# Side-chain swaps in a minibinder for a DUF2513 protein

Our target was a DUF2513 domain-containing protein from Clostridia.

Target sequence: MNVNEKIISTKTELLETIKQGVNILDYIKDERDIDFVTNAIVIEKNDEDSYYEETAEIVFKSILYYVLFTDGETKTLNRCKEIAKYGINGIDGINKIRDLVANEERANILFKPVEIASEATAKAVFEKLNERLSKI

Starting binder: MSAEEAREDFLRAARRALASGDPDAITGEVLVKALRAFMALRTQIAEEGSPDERLERAKAAFELIDELMRRKRDGRTEGTLELLRALVEFFEEA

Predicted complex (target, then binder):
Amino acid sequence: MNVNEKIISTKTELLETIKQGVNILDYIKDERDIDFVTNAIVIEKNDEDSYYEETAEIVFKSILYYVLFTDGETKTLNRCKEIAKYGINGIDGINKIRDLVANEERANILFKPVEIASEATAKAVFEKLNERLSKI
Amino acid sequence: MSAEEAREDFLRAARRALASGDPDAITGEVLVKALRAFMALRTQIAEEGSPDERLERAKAAFELIDELMRRKRDGRTEGTLELLRALVEFFEEA
């Protein structure tokens, strides 16, 4: 991922760039950058919660596609974090996210694991996602 | 994760589930890996300007994933091993 002529290729480099106040969404050019961002933020190598972590990454990717490709949206990481927080407020909050992502094809596809999960499972996915987002 | 890495990650998990012969081994994890593999493939197809036939086959694979997810949500296990095998055969063809 290229940020102002600097190649960012590790989680540590990405987190440092975010701490400096850079809006990293401005520098996403393609799917590889999206995959790098979502993986670097959500996936931790020593986490035994593979399902919840992998699903949280997919959900973050859904939110990211929505924010990046929806006209009128605020294209910032903070907006992504705000949307992700709706999911810890139970089914009404999860439904709010579903309504947001429904109109962006790729975002809608990536949200399906949440739509078909039990309420308890979906809540746990959002708890995992919000835990990872709180670190940035 | 590249399309190839996502494909192999799905195949490894799916083959274990098929080898068990137990529909309950088709876990949410297996299906999430399938979706990741599909999305990576869709991006690859778009970037490469692939033939319409390849895109239509990928759409059919997504329909299998979607049906498997619906059956898991509903607790329906009939035919799920056959659906997973069809999905594995699709990804093996790469």
């Amino acid at each position: 991922m290229n940020v102002n002529e600097k190649i960012i290729s590790t989680k540590t480099e990405l987190l440092e760039t975010i701490k400096q106040g850079v809006n990293i969404l401005d520098y996403i050019k393609d799917e590889r950058d999206i995959d790098f961002v979502t993986n670097a933020i959500v996936i931790e190598k020593n986490d035994e919660d593979s399902y919840y972590e992998e699903t949280a990454e997919i959900v973050f990717k859904s939110i990211l596609y929505y924010v990046l490709f929806t006209d009128g949206e605020t294209k910032t990481l903070n907006r992504c974090k705000e949307i992700a927080k709706y999911g810890i407020n139970g089914i009404d909050g999860i439904n709010k996210i579903r309504d947001l992502v429904a109109n962006e094809e790729r975002a809608n596809i990536l949200f399906k694991p949440v739509e078909i999960a039990s309420e308890a499972t979906a809540k746990a996915v959002f708890e995992k996602l919000n835990e990872r987002l709180s670190k940035i | 994760m590249s399309a190839e890495e996502a494909r192999e990650d799905f195949l490894r998990a799916a083959r274990r589930a098929l080898a068990s012969g137990d529909p309950d081994a088709i876990t949410g994890e297996v299906l999430v890996k399938a979706l990741r593999a599909f999305m990576a493939l869709r991006t690859q197809i778009a970037e490469e300007g692939s033939p319409d036939e390849r895109l239509e086959r990928a759409k059919a694979a997504f329909e299998l994933i979607d049906e498997l997810m619906r059956r898991k949500r509903d607790g329906r296990t009939e035919g799920t091993l056959e659906l997973l095998r069809a999905l594995v055969e699709f990804f093996e063809e790469a």

Every structure and binding effect here was computed, and none was measured.

## Glu29Arg

We began on the binder's second helix, where Glu29 sat near a like charge, the target's Glu54. With arginine there, predicted binding was improved. Arg29 lay against target Asp49 and hydrogen-bonded to its backbone, probably trading repulsion for attraction. This became the working design.

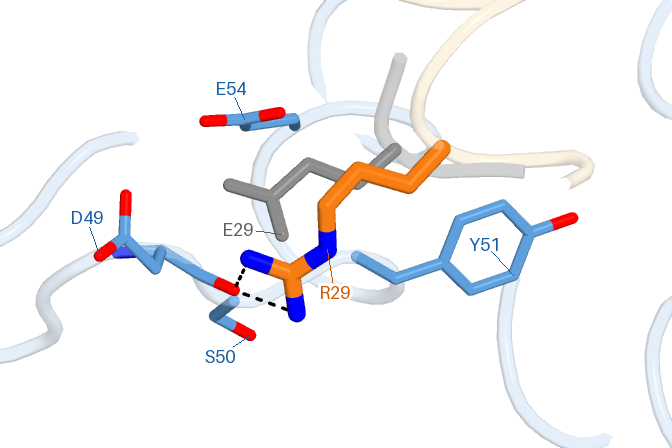
Glu29Arg near target Asp49, Tyr51 and Glu54, with the old side chain gray, the new one orange and target residues blue. Here and below, any dashes link polar atoms that lie close in one sampled model; some don't hold up in repeat predictions, and the text doesn't count them.

## Met69Ala

On the third helix, Met69 rested against the target's Lys112, Pro113 and Ile116. Swapping it for alanine lowered predicted affinity. Ala69 only grazed Lys112 and Ile116, apparently too short to cover that surface, so methionine stayed.

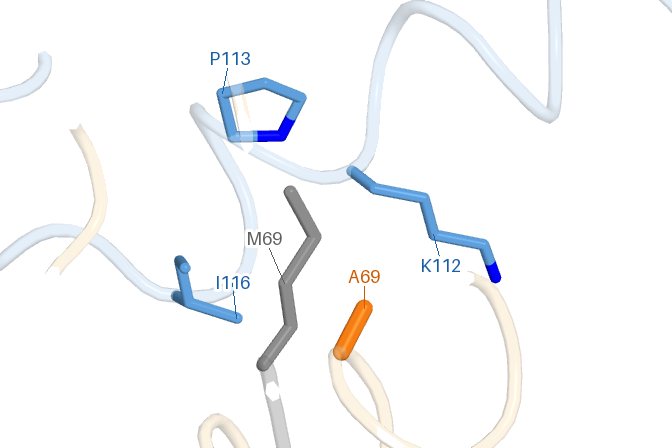
Met69Ala with target Lys112, Pro113 and Ile116.

## Arg36Gln

The binder's Arg36 formed salt bridges with target Glu54 and Glu57 and leaned on Ile58. The glutamine version was a much poorer predicted binder. It still touched Ile58, but the bridges were gone, suggesting that charge mattered here. We kept arginine.

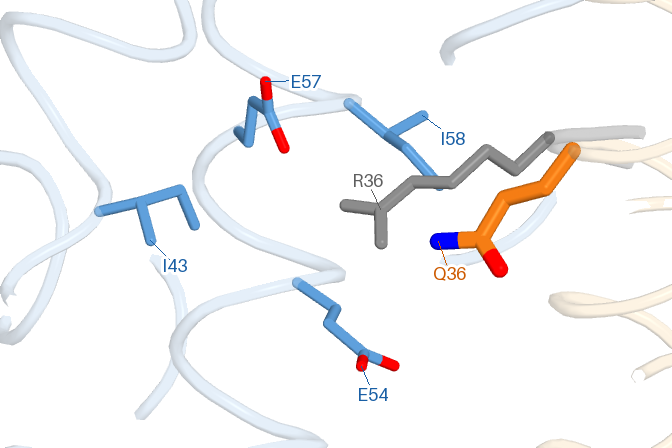
Arg36Gln with target Glu54, Glu57 and Ile58.

## Met39His

One turn along, Met39 touched target Leu110. Histidine reduced predicted binding and was set aside. His39 reached target Lys61 and Tyr65 as well as Leu110, while the binder's Arg29 moved from target Asp49 to Ser50. These contacts offered no clear explanation.

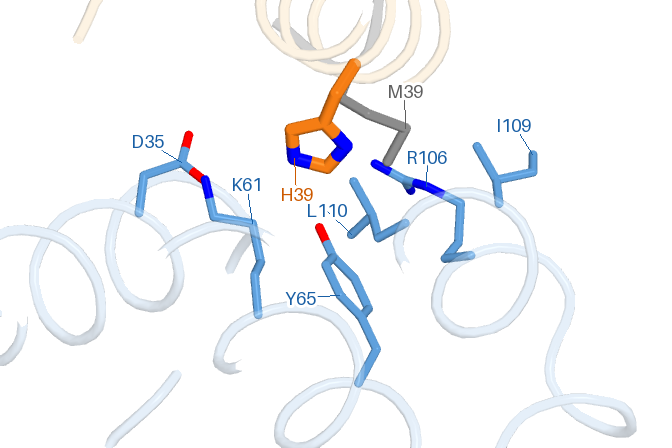
Met39His with target Lys61, Tyr65 and Leu110.

## Leu35Val + Met39Gln

Next came a pair: binder Leu35, which lay on target Pro113, and Met39, on Leu110. Together the swaps were expected to reduce affinity, and neither was kept. Val35 touched target Ile58, Leu110 and Pro113, and Gln39 hydrogen-bonded to Tyr65. The added contacts did not account for the loss, and neither swap could be singled out.

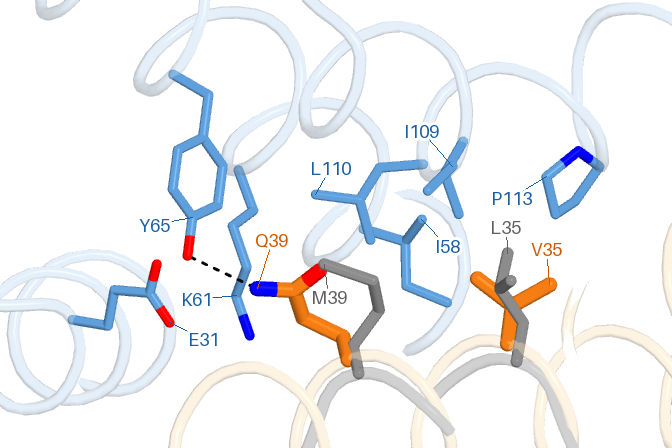
Leu35Val + Met39Gln with target Ile58, Tyr65, Leu110 and Pro113.

## Val32Met

The binder's Val32 also sat against target Pro113. Predicted affinity was lower with methionine. The longer chain met target Tyr51, Thr55 and Ile58 instead, and binder Lys33 lost its salt bridge to Glu54. Extra bulk may have disturbed the neighbors, and valine stayed.

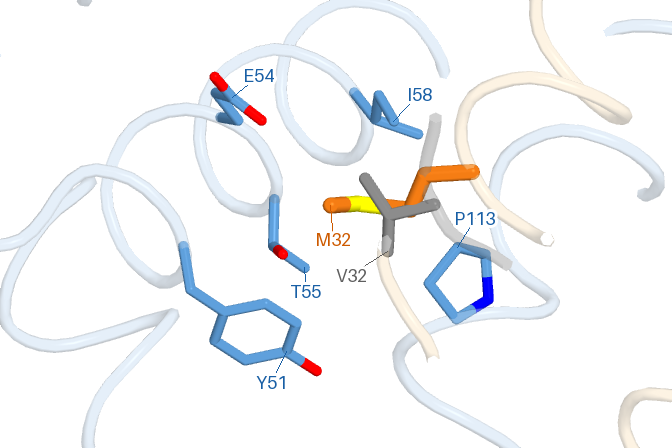
Val32Met with target Tyr51, Thr55, Ile58 and Pro113.

## Arg36Met

We returned to binder Arg36, the partner of target Glu54 and Glu57, now with methionine. Predicted binding was sharply reduced, and the swap was dropped. The complex could not be modelled reliably, but as with glutamine, the missing positive charge was the likely cause.

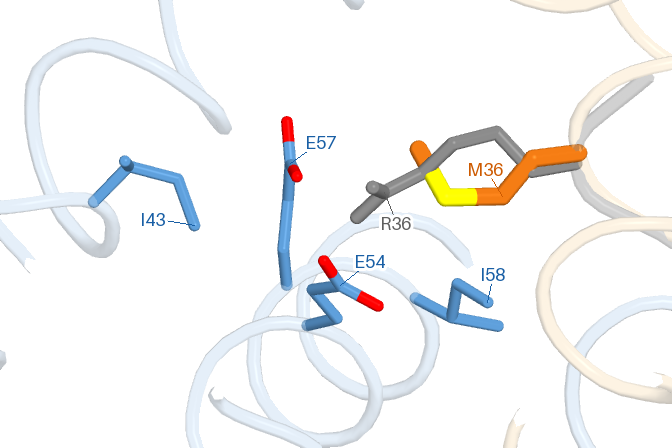
Arg36Met with target Glu54, Glu57 and Ile58.

## Glu47Gln

At the far end of the second helix, Glu47 formed a salt bridge with the target's Arg32. Glutamine left predicted binding essentially unchanged. It still lay against Arg32, so the charge pairing seemed to add little. The working design kept glutamate.

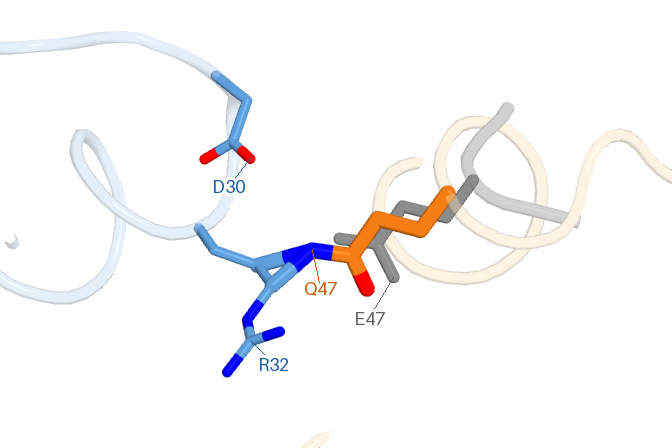
Glu47Gln with target Asp30 and Arg32.

## Asp9Arg

On the first helix, Asp9 was another acid close to target Glu54. Arginine made a better predicted binder. Arg9 bridged to Glu54, touched target Glu48 and hydrogen-bonded to the backbone of Asn46 and Asp47. The binder's Arg12 and Lys33 also engaged Glu48. Positive charge appeared to suit this acidic loop, and Arg9 joined the working design.

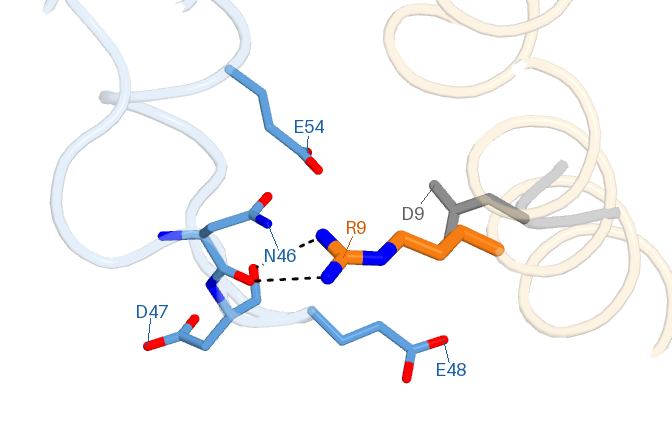
Asp9Arg with target Asn46, Asp47, Glu48 and Glu54.

## Arg9Asp + Arg29Ser

Binder Arg9 held that loop and target Glu54, while Arg29 contacted Asp49 and Tyr51. Replacing both lowered predicted affinity, so both stayed. Ser29 hydrogen-bonded to Glu54, but Asp9 again faced a like charge and the loop contacts vanished. That fitted the earlier result at position 9, though serine's share was unknown.

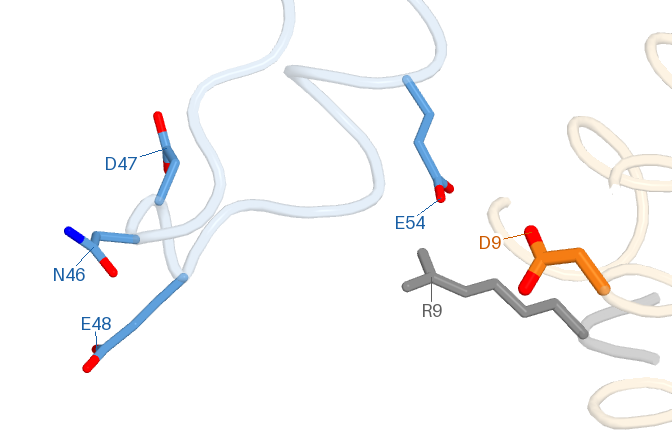
Arg9Asp with target Asn46, Asp47, Glu48 and Glu54.

## Thr43Ile

The binder's Thr43 touched target Glu31 and Arg32 and hydrogen-bonded to Asp35. Isoleucine was expected to enhance affinity, and it was carried forward. It gave up the hydrogen bond but nestled against the same residues. Charged side chains have nonpolar stems, which isoleucine may have covered better.

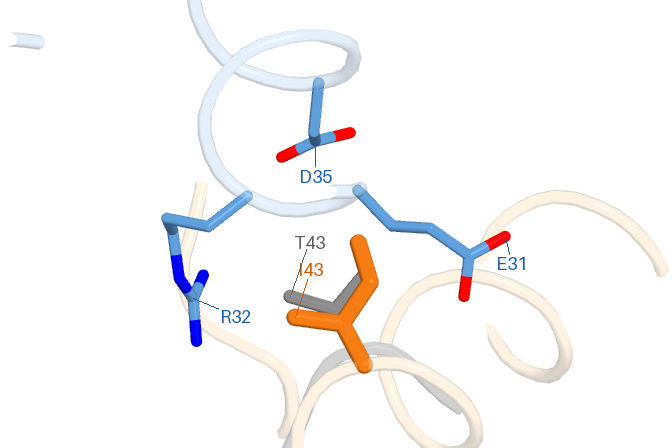
Thr43Ile with target Glu31, Arg32 and Asp35.

## Leu31Ser

Binder Leu31 only brushed target Ile116. With serine, predicted affinity was far lower, and no dependable binding arrangement emerged. So light a contact could hardly explain this. Perhaps leucine supported the binder's own fold; it remained in place.

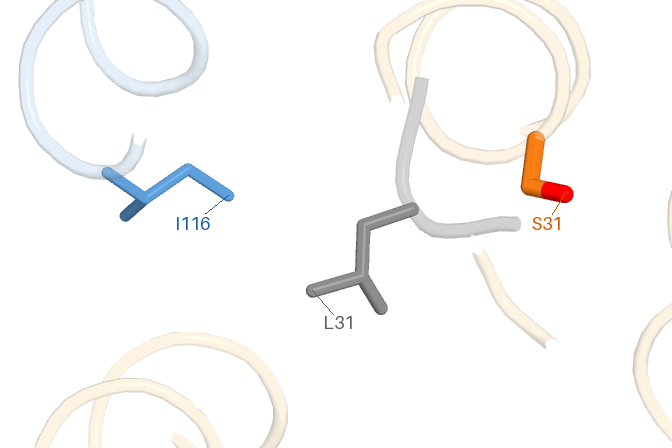
Leu31Ser, laid onto the earlier design's pose, with target Ile116.

## Met39His + Lys72Tyr

By now binder Met39 touched target Tyr65 and Leu110, and Lys72, on the third helix, touched Ile116. Changing both improved predicted binding, giving a new working design. His39 hydrogen-bonded to target Asp35 and lay against Lys61, Tyr65 and Leu110, while Tyr72 rested on Ile116.

Since histidine alone had lowered predicted affinity, it was tempting to credit tyrosine's broad ring. But the binder had changed in between, the Asp35 bond was new, and tyrosine was never tested alone, so the gain belonged to the pair.

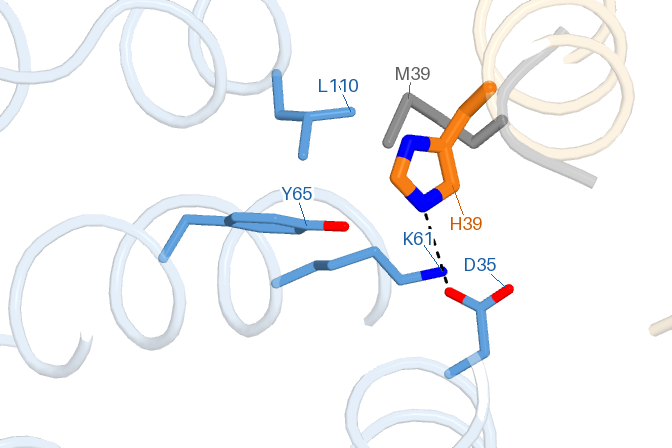
Met39His with target Asp35, Lys61, Tyr65 and Leu110.

## Arg12Glu + Ile43Thr

Binder Arg12 paired with target Glu48, and Ile43 covered Glu31 and Arg32. The double swap was a poorer predicted binder and was discarded. Glu12 found no lasting partner, Thr43 kept only Glu31, and binder Arg9 loosened its hold on the loop. Either swap could have contributed.

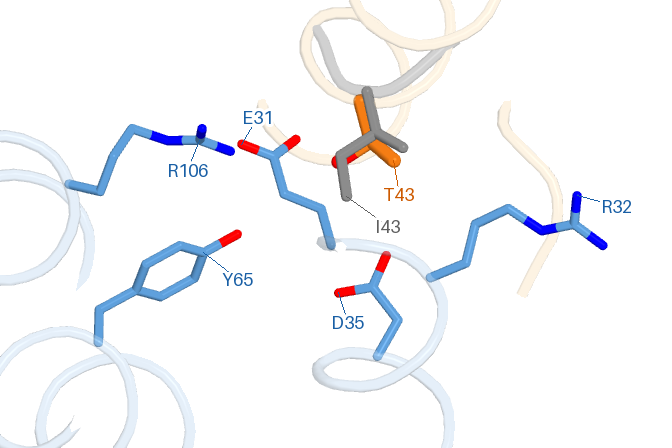
Ile43Thr with target Glu31, Arg32 and Asp35.

## Arg29Glu

This design reversed our first swap, at a point when binder Arg29 bridged to target Asp49 and touched Tyr51. Predicted binding was about the same. Glu29 kept Tyr51 but sat near Asp49's like charge, and binder Arg9 lost several contacts, so the structure did not explain the tolerance. Possibly charge here mattered less once Asp9 was gone. Arg29 stayed.

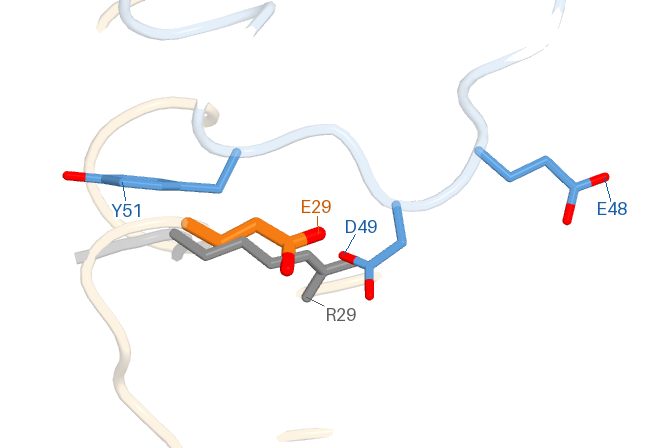
Arg29Glu with target Glu48, Asp49 and Tyr51.

## His39Lys + Met69Val

Binder His39 contacted target Asp35, Lys61, Tyr65 and Leu110, and Met69 lay across Lys112 and Ile116. These swaps were expected to reduce affinity greatly, and neither was retained. With no trustworthy model of the complex, we could only speculate: lysine might have been repelled by Lys61, or valine might have been too short.

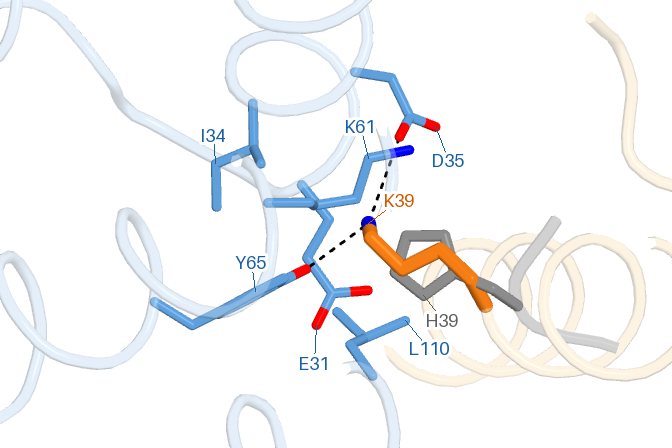
His39Lys with target Asp35, Lys61, Tyr65 and Leu110.

## Met69Ile

Then Met69, still spanning target Lys112 and Ile116, changed alone. Predicted affinity was lower with isoleucine, which touched Lys112 but missed Ile116. Taken with alanine, this suggested that the site needed reach as well as nonpolar character. We kept methionine.

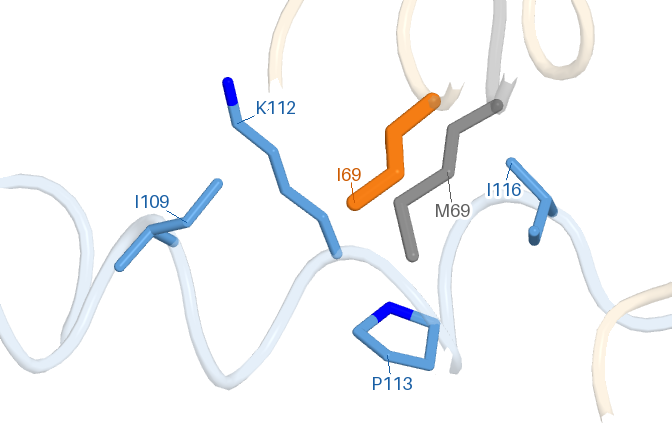
Met69Ile with target Lys112, Pro113 and Ile116.

## Arg36Lys

Binder Arg36, still bridging to target Glu54 and Glu57, was swapped for lysine. Predicted binding was effectively unchanged, and arginine stayed. Lys36 preserved the bridges and touched Ile58. Set beside glutamine and methionine, this pointed to positive charge as the essential feature.

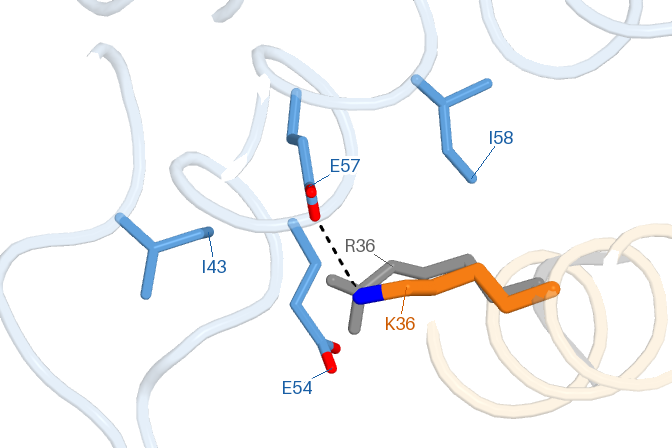
Arg36Lys with target Glu54, Glu57 and Ile58.

## The resulting design

The best design carried Asp9Arg + Glu29Arg + Met39His + Thr43Ile + Lys72Tyr. It was a far better predicted binder than the start, with a confidently modelled interface.

Final binder: MSAEEARERFLRAARRALASGDPDAITGRVLVKALRAFHALRIQIAEEGSPDERLERAKAAFELIDELMRRYRDGRTEGTLELLRALVEFFEEA

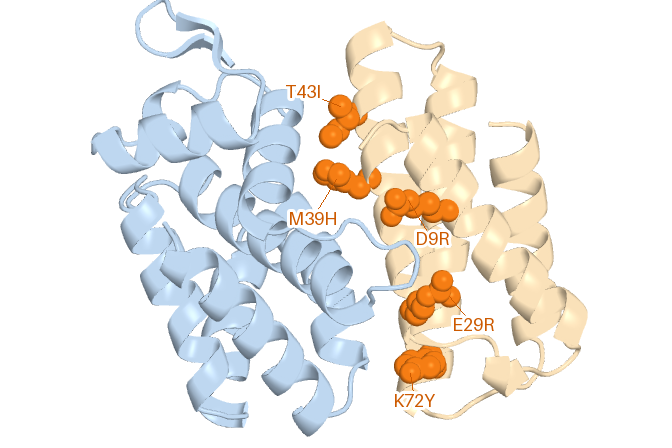
The final complex, with the target pale blue, the binder pale orange and side chains that differ from the start as orange spheres.

## What this target wanted

Above all, the predictions favored positive charge facing the target's acidic patch. Binder position 36 needed arginine or lysine against Glu54 and Glu57. Arginine at 9 suited the loop from Asn46 to Glu48, with binder Arg12 and Lys33 alongside. Arginine at 29 helped early but later seemed dispensable, as did the charge on binder Glu47.

Elsewhere they favored well-fitted nonpolar side chains: compact valine at 32 near target Pro113, isoleucine at 43 against Glu31 and Arg32, long methionine at 69 reaching Ile116, and leucine at 31. Binder His39 and Tyr72 were supported only as a pair.

The choices to avoid, by these predictions, were a neutral residue at 36, an acid at 9, serine at 31, a longer chain at 32 and a shorter one at 69.